The target is a bacterial ester cyclase.

Target sequence: MSAETNKQLVQLWILEGWNKNKNKEVIEQVFAQNWIDGNPSFTDQPQGIEGALYFVNVYRNIFPDIQFELTHIISDEKFVTFRFVAEATHQGEFMGINPTGKRVKFSGIVIHRVENNRFVETWNEIDLLGIKNQLEKN

Starting nanobody, numbered sequentially along the chain: QVQLVESGGGLVQPGGSLRLSCVDSRSNIDAYAQNWYRQAPGKERELVAALDRMLGPKYADSVKGRFTISRDNAKNTVYLQMRDLKPEDTAVYYCNLQVGRRGEDTPWGQGTQVTVSS

Co-folded model of the target and the binder:
């Protein structure tokens, strides 16, 4: 795997999958069937690629119009890391907060381990507290 | 290394209440999904309540409406408020953080005993 090819996987997933609401059409091109969530967010998240789809569905239910900007992409032959800034409208229950309709802006960093031109394991750090604080203002 | 300490169990009459606590000496408990499990003698450990990083509380059907999971971030503590306790709620209760791959590296603590005596 090359660093450039690994960066292209991230661009495909974010720009085509997330930003064009085509995650289901893209997911098998970018995620391995035996994908591992390296720091799982959800107790009932399925194993494998279905866990990645579950993650997508949770975010889409809360933030149906979410859009990502890729600010940094850094890769070697095995790992690709990116930083994003996202904007969205709060339309589903988030951390016990019912939909508010507020616009939120937040950032995160994600690391993917890559094998055979697919994401095989992922770690994410997303500024969820920043979202919560924005929703609780006023 | 995760260090979870459960407390607040005890002996209580049917219809009574208890509040269980789970303290994590590491700091940012919001970074992980928080779960309460229980295990009665001779039974498998079962999920009782969950507080995911992004989602609201979830409960087993057997405790829905009677138990409430919550957290106090200033104290790094997750609570399980149990009301209207029944003899079938008798078990050792454990808290657990969703850490590591597929949950394999999450150690269980000693738990806290809840006994509901009829």
């Amino acid at each position: 795997m090359s660093a450039e090819t690994n960066k292209q996987l991230v661009q495909l997933w974010i720009l085509e999958g997330w930003n064009k609401n085509k995650n289901k059409e893209v997911i098998e091109q970018v995620f391995a069937q035996n994908w591992i969530d390296g720091n799982p967010s959800f107790t009932d998240q399925p194993q494998g690629i279905e866990g990645a789809l579950y993650f997508v569905n949770v975010y889409r239910n809360i933030f149906p119009d979410i859009q990502f900007e890729l600010t940094h992409i850094i890769s070697d032959e095995k790992f690709v890391t990116f930083r994003f800034v996202a904007e969205a409208t709060h339309q589903g229950e988030f951390m016990g907060i019912n939909p508010t309709g507020k616009r939120v802006k937040f950032s995160g960093i994600v690391i993917h381990r890559v094998e055979n031109n697919r994401f095989v394991e992922t770690w994410n750090e997303i500024d969820l507290l920043g979202i919560k604080n924005q929703l609780e203002k006023n | 290394q995760v260090q979870l300490v459960e407390s607040g169990g005890g002996l209580v009459q049917p219809g009574g209440s208890l509040r269980l606590s789970c303290v994590d000496s590491r700091s940012n408990i919001d970074a992980y999904a928080q779960n309460w499990y229980r295990q009665a003698p001779g039974k498998e450990r079962e999920l009782v309540a969950a507080l995911d990083r992004m989602l609201g509380p979830k409960y087993a059907d057997s405790v829905k409406g009677r138990f409430t999971i919550s957290r106090d971030n200033a104290k790094n503590t997750v609570y399980l408020q149990m009301r209207d306790l029944k003899p079938e709620d008798t078990a050792v209760y454990y808290c657990n953080l969703q850490v590591g791959r597929r949950g394999e590296d999450t150690p269980w603590g000693q738990g806290t005993q809840v006994t509901v005596s009829s």

All structures and binding outcomes here are computed predictions, with no affinity measurements behind them.

Round 1 paired M54I in CDR2 with Q98L in CDR3, and the modelled interaction got stronger. The starting nanobody could not be placed reliably, but now I54 nestled among the target's F42, Y59, F94 and L128, its backbone hydrogen-bonded to that of M95. A branched hydrocarbon suits such a greasy pocket. L98 made no lasting contact, though neither change was tested alone. This design became the reference.

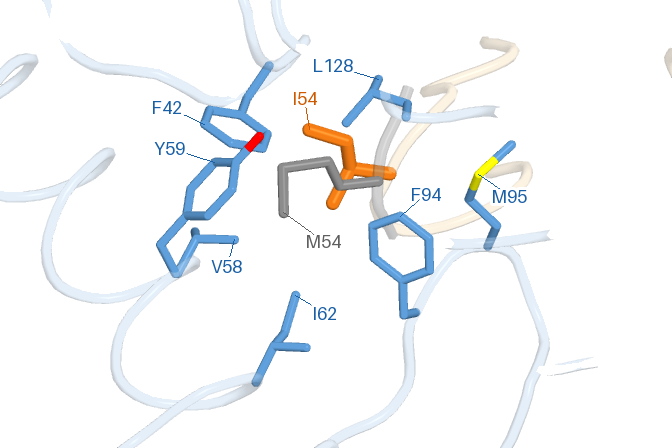
M54I beside the target's F42, Y59, F94, M95 and L128, with the old side chain gray, the new one orange and target residues blue. Dashes in these pictures mark polar contacts in a single prediction; the text follows the consensus of the predictions, so the two can differ.

In round 2, L55F in CDR2 was predicted to be damaging. The leucine had rested against the target's F42 and V58, and with phenylalanine the binder had no dependable placement. The rigid ring may have been too bulky there. The reference kept L55.

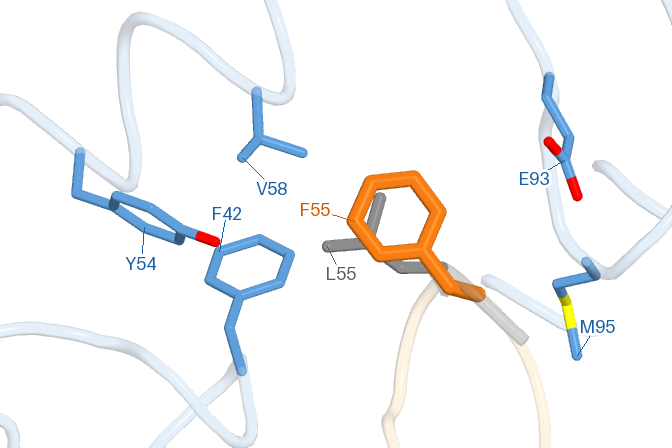
L55F with the target's F42, Y54 and V58.

Round 3 combined D52L/L55F/G100N/R101K, which made the modelled interaction much weaker. In the reference, D52 and L55 leaned on the target's F42, G100 skimmed the loop around G38, and R101 touched I36 and formed a salt bridge with E121. The variant had no well-defined binding mode and was dropped. L55F had already hurt alone, so the other changes could not be judged.

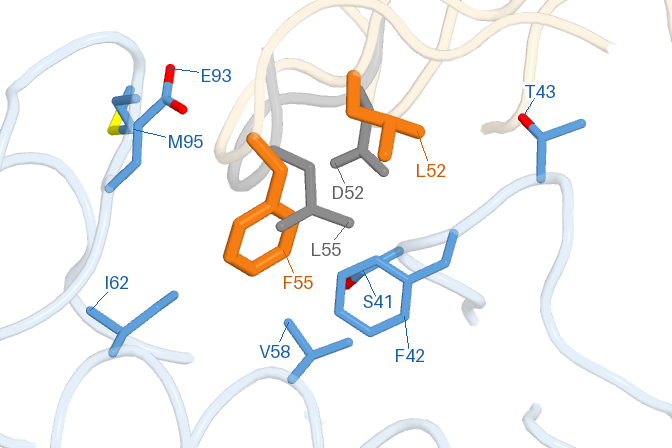
D52L and L55F near the target's F42, T43 and V58.

Round 4 tried Y32R in CDR1, and it was predicted to be advantageous. The tyrosine had made no persistent contact. Arginine lay along the target's N39 and S41, hydrogen-bonded to S41, N124 and the backbones of N39 and N124, and formed a salt bridge with E125. Its reach and hydrogen-bond donors probably suited this polar patch. The binder's L98 also settled against the target's S41 and F42, and R32 was carried forward.

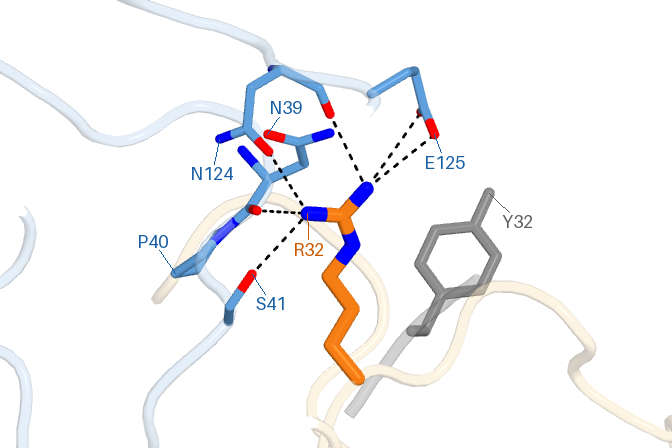
Y32R with the target's N39, S41, N124 and E125.

With A50R in CDR2, round 5 gave a far weaker modelled interaction. Like the alanine, arginine touched the target's T43, and it added a salt bridge to D44. Meanwhile the binder's R32 shifted toward the target's P40 and F42, losing N39 and its hydrogen bond to S41. These contacts did not clearly account for so large a decline. The reference stayed as it was.

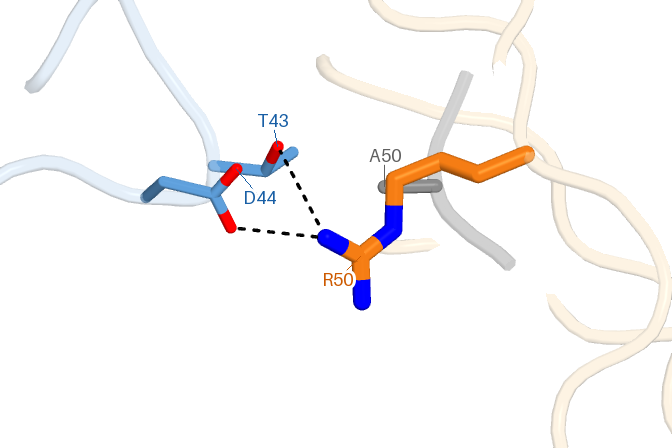
A50R beside the target's T43 and D44.

Round 6 brought A50F/I54T/L98F/R101P, a set predicted to be severely damaging. The old residues had touched the target at T43, the F94 pocket, the P40 to F42 stretch and E121, respectively, while the variant could not be positioned with any certainty. Threonine offered the pocket less hydrocarbon and proline could not form a salt bridge, but no single cause could be isolated. None of the changes was kept.

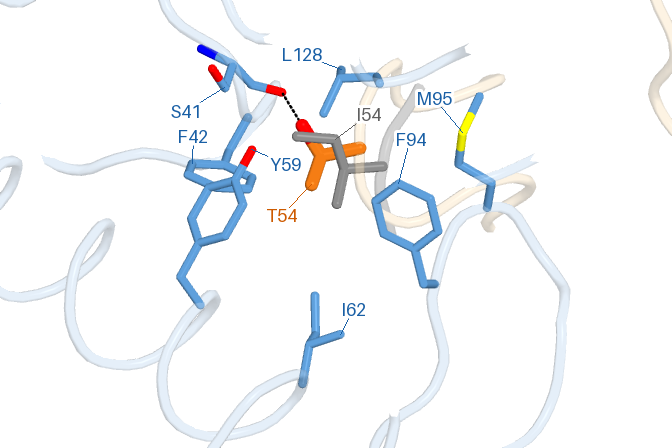
I54T among the target's F42, Y59, F94 and L128.

The modelled interaction strengthened in round 7, with D52E in CDR2. Glutamate preserved the contact with the target's F42 and the hydrogen bond to the T43 backbone, but lost the bond to the T43 side chain and came near the like-charged D44. The binder's R32 gained contact with the target's P40, while A50 loosened from T43. The longer side chain may have let the loops sit better, although the contacts offered no obvious explanation. E52 joined the reference.

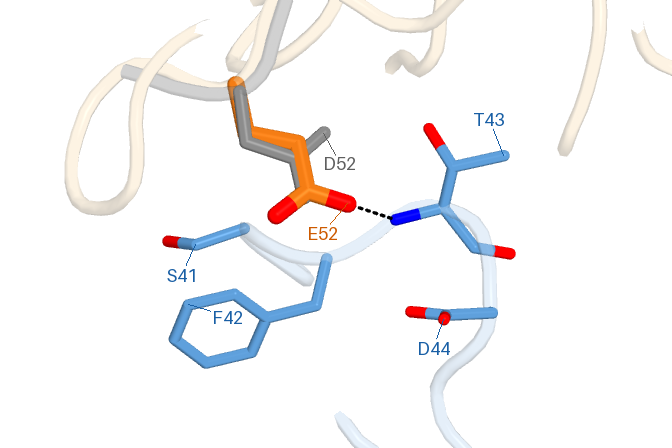
D52E with the target's F42, T43 and D44.

G100S in CDR3, the change in round 8, was predicted to be tolerated, leaving the interaction about level. Glycine and serine both only grazed the target around G38 and P40. Elsewhere, the binder's N35 lost contact with the target's T43, and R101 lost both its E121 salt bridge and its unfavorable closeness to R113. The reference retained glycine.

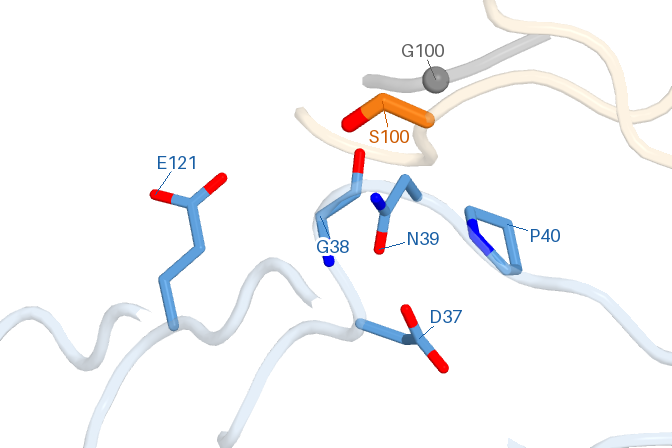
G100S near the target's D37, G38, P40 and E121.

Round 9 made A50R/P57T/G100S/R102A, and the combination was predicted to be advantageous. In CDR3, R102 had made no lasting contact, whereas A102 lay against the target's D37 with a hydrogen bond between their backbones. The smaller residue perhaps let the loop approach. R50 again paired with the target's D44, T57 stayed off the target as the proline had, and S100 only brushed P40.

The binder's E52 gained a hydrogen bond to the target's T43, while R32 traded its bonds to S41 and N124 for one to the P40 backbone. Since A50R had been harmful alone in an earlier reference, its effect seemed to depend on its surroundings. All four changes were carried forward, with the credit unassigned.

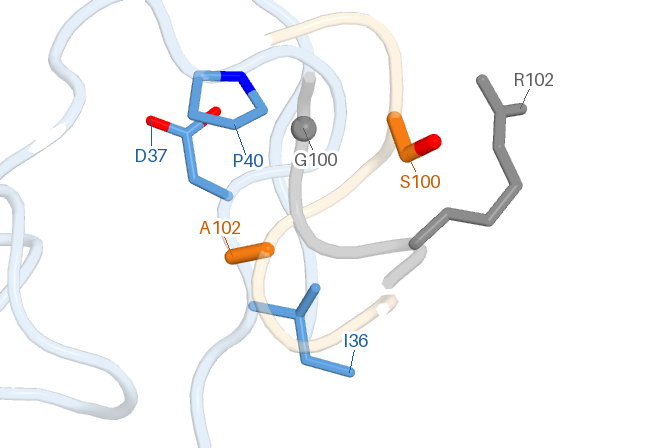
R102A and G100S near the target's I36, D37 and P40, with the old binder laid onto the new pose.

In round 10, E52I greatly weakened the modelled interaction. Glutamate had touched the target's F42 and hydrogen-bonded to both the backbone and side chain of T43. An isoleucine side chain cannot make such bonds, which may be why no reliable binding mode emerged. E52 stayed.

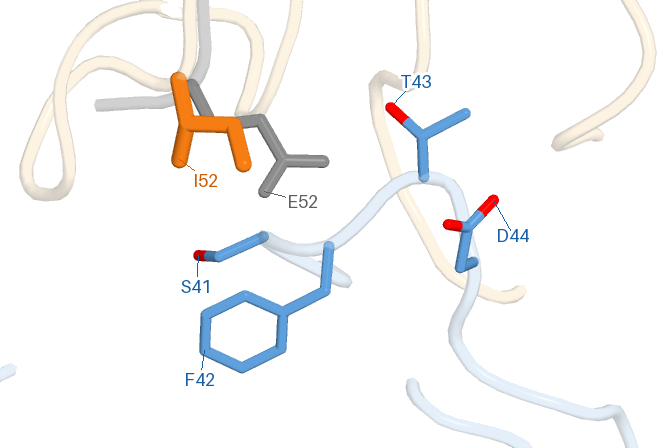
E52I near the target's F42, T43 and D44, with the variant laid onto the earlier design's pose.

Round 11 tested E52Q, which was predicted to be highly damaging. Glutamine kept a hydrogen bond to the target's T43 side chain but lost the T43 backbone and F42. The binder's R32 also let go of the target's N39, and N35 lost its bond to T43. As glutamine is nearly the size of glutamate, the charged carboxylate appeared to matter. The reference was unchanged.

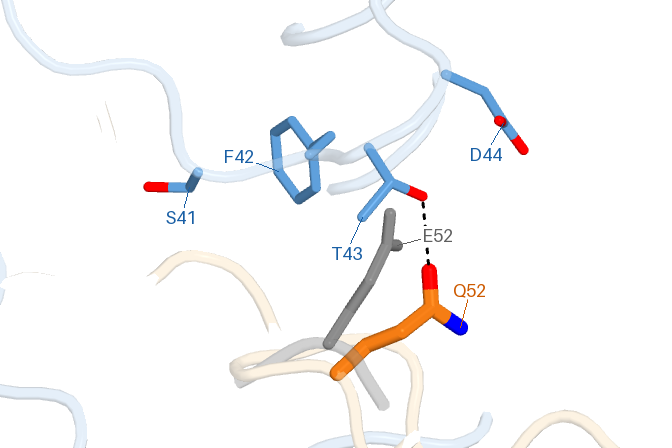
E52Q with the target's S41, F42 and T43.

After N35H/L98V/S100T/R101N in round 12, the modelled interaction was much weaker. In CDR1, H35 only skimmed the target's T43, to which asparagine had hydrogen-bonded. The shorter V98 no longer reached P40, S41 or F42, T100 remained marginal, and N101 gave up the arginine's contacts, including the E121 salt bridge. The binder's A102 also left the target's D37, and R32 lost its bond to the N39 backbone. Any of these losses could have contributed, and the set was discarded.

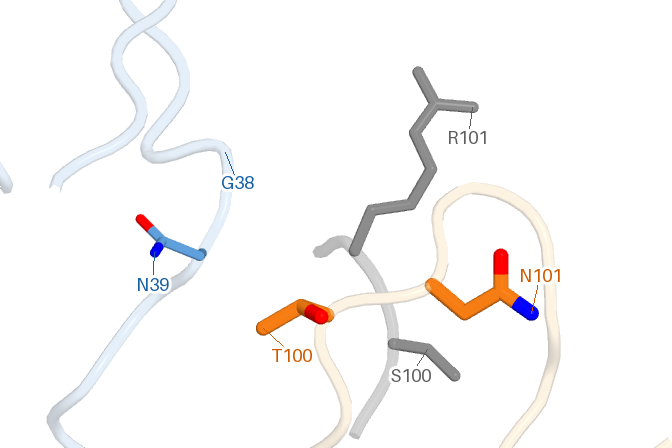
R101N and S100T near the target's G38 and N39, with the old binder laid onto the new pose.

Round 13 introduced R32F/A102N, predicted to be damaging. Phenylalanine lay along the target from P40 to T43, but could not reproduce the arginine's hydrogen bonds to the N39 and P40 backbones. N102 lost the alanine's hold on the target's D37, and the binder's R50 lost its salt bridge to D44. Nonpolar contact apparently did not make up for the missing polar bonds, though the two changes were not separated. Neither was adopted.

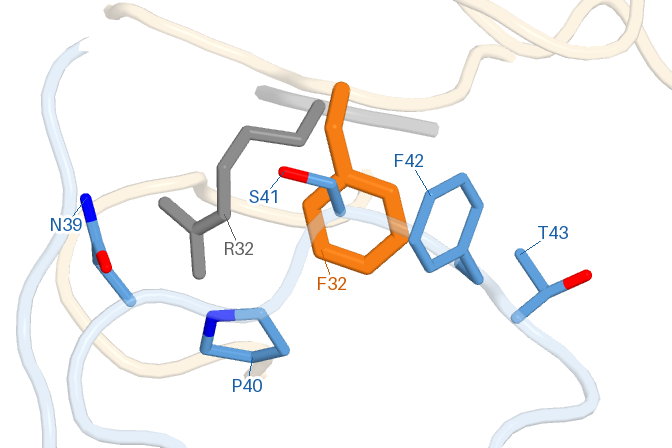
R32F along the target's N39, P40, S41, F42 and T43.

The modelled interaction weakened sharply in round 14, with A33H/E52D. In CDR1, A33 had sat just at the edge of the target's S41 and T43, which E52 also engaged through its bonds to T43. The variant's position on the target became uncertain. Aspartate had been workable in earlier references, so crowding by histidine was plausible, but a shorter acid could also have cost something. The reference stood.

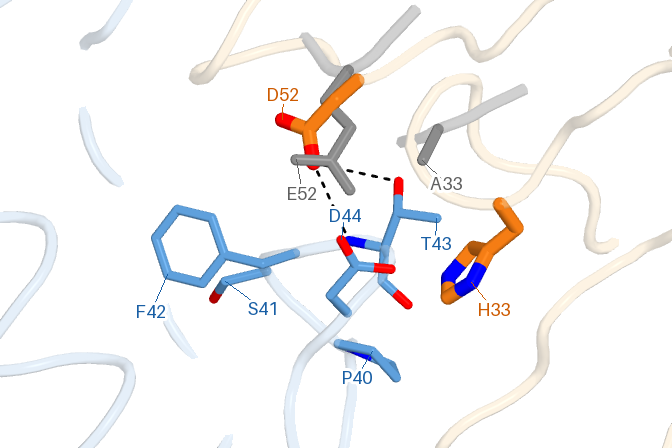
A33H and E52D near the target's S41, F42 and T43.

For round 15, R53G/L98I was predicted to be very damaging. R53 in CDR2 had leaned on the target's L128, and L98 had covered P40, S41 and F42. The variant yielded no trustworthy placement. Glycine removed a side chain and may have loosened the loop, while isoleucine branches closer to the backbone than leucine, so either could have been responsible. Both were dropped.

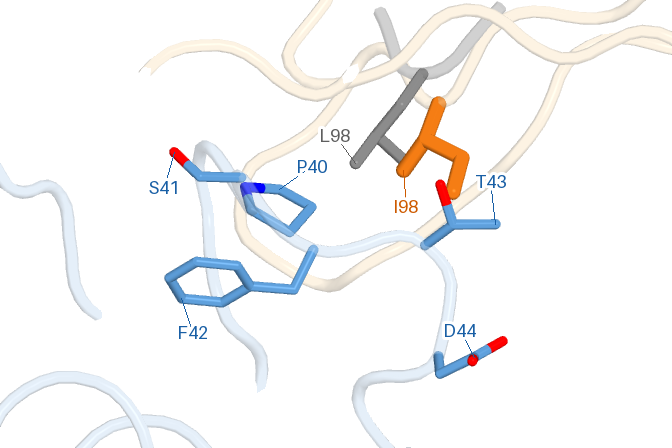
L98I near the target's P40, S41 and F42, with the variant laid onto the earlier design's pose.

Round 16 made L98E, and the modelled interaction became far weaker. Glutamate left the target's P40, S41 and F42 to touch and hydrogen-bond with T43. The binder's N35 lost its own bond to that threonine, R32 lost the target's N39, and E52 came near the like-charged D44. A carboxylate was probably a poor cover for the proline and phenylalanine rings. L98 remained.

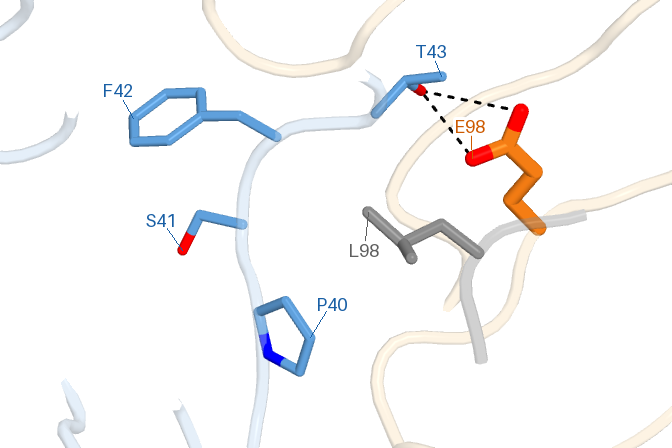
L98E with the target's P40, S41, F42 and T43.

The best design was the one from round 9, carrying Y32R/A50R/D52E/M54I/P57T/Q98L/G100S/R102A. Its predicted interaction was far stronger than that of the start, with a confidently modelled interface.

Final sequence: QVQLVESGGGLVQPGGSLRLSCVDSRSNIDARAQNWYRQAPGKERELVARLERILGTKYADSVKGRFTISRDNAKNTVYLQMRDLKPEDTAVYYCNLLVSRAGEDTPWGQGTQVTVSS

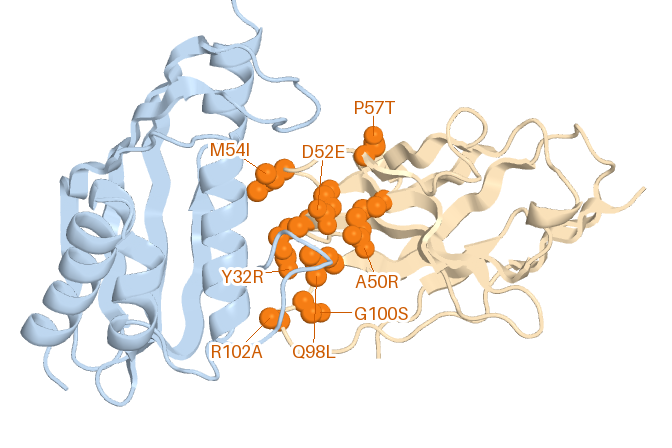
The final complex, with the target pale blue, the binder pale orange and side chains that differ from the start as orange spheres.

The predictions favored a binder that combined hydrophobic cover around the target's F42 with polar bonds along the loop from D37 to D44. On the binder, that meant aliphatic side chains: I54 in the pocket of F42, Y59, F94 and L128, L55 against F42 and V58, and L98 over P40 to F42. It also meant an arginine at 32 to bond with the target's N39 and P40 backbones, and a glutamate at 52 to hold T43.

Supporting roles, less cleanly tested, went to the binder's N35 at T43, R53 at L128, R101 at E121 and a small residue at 102 against D37. R50 paired with the target's D44, but was favored only alongside other changes. The predictions argued against phenylalanine at binder position 55, isoleucine or glutamine at 52 and glutamate at 98, and against assuming that a new salt bridge or hydrogen bond would be enough to improve a design.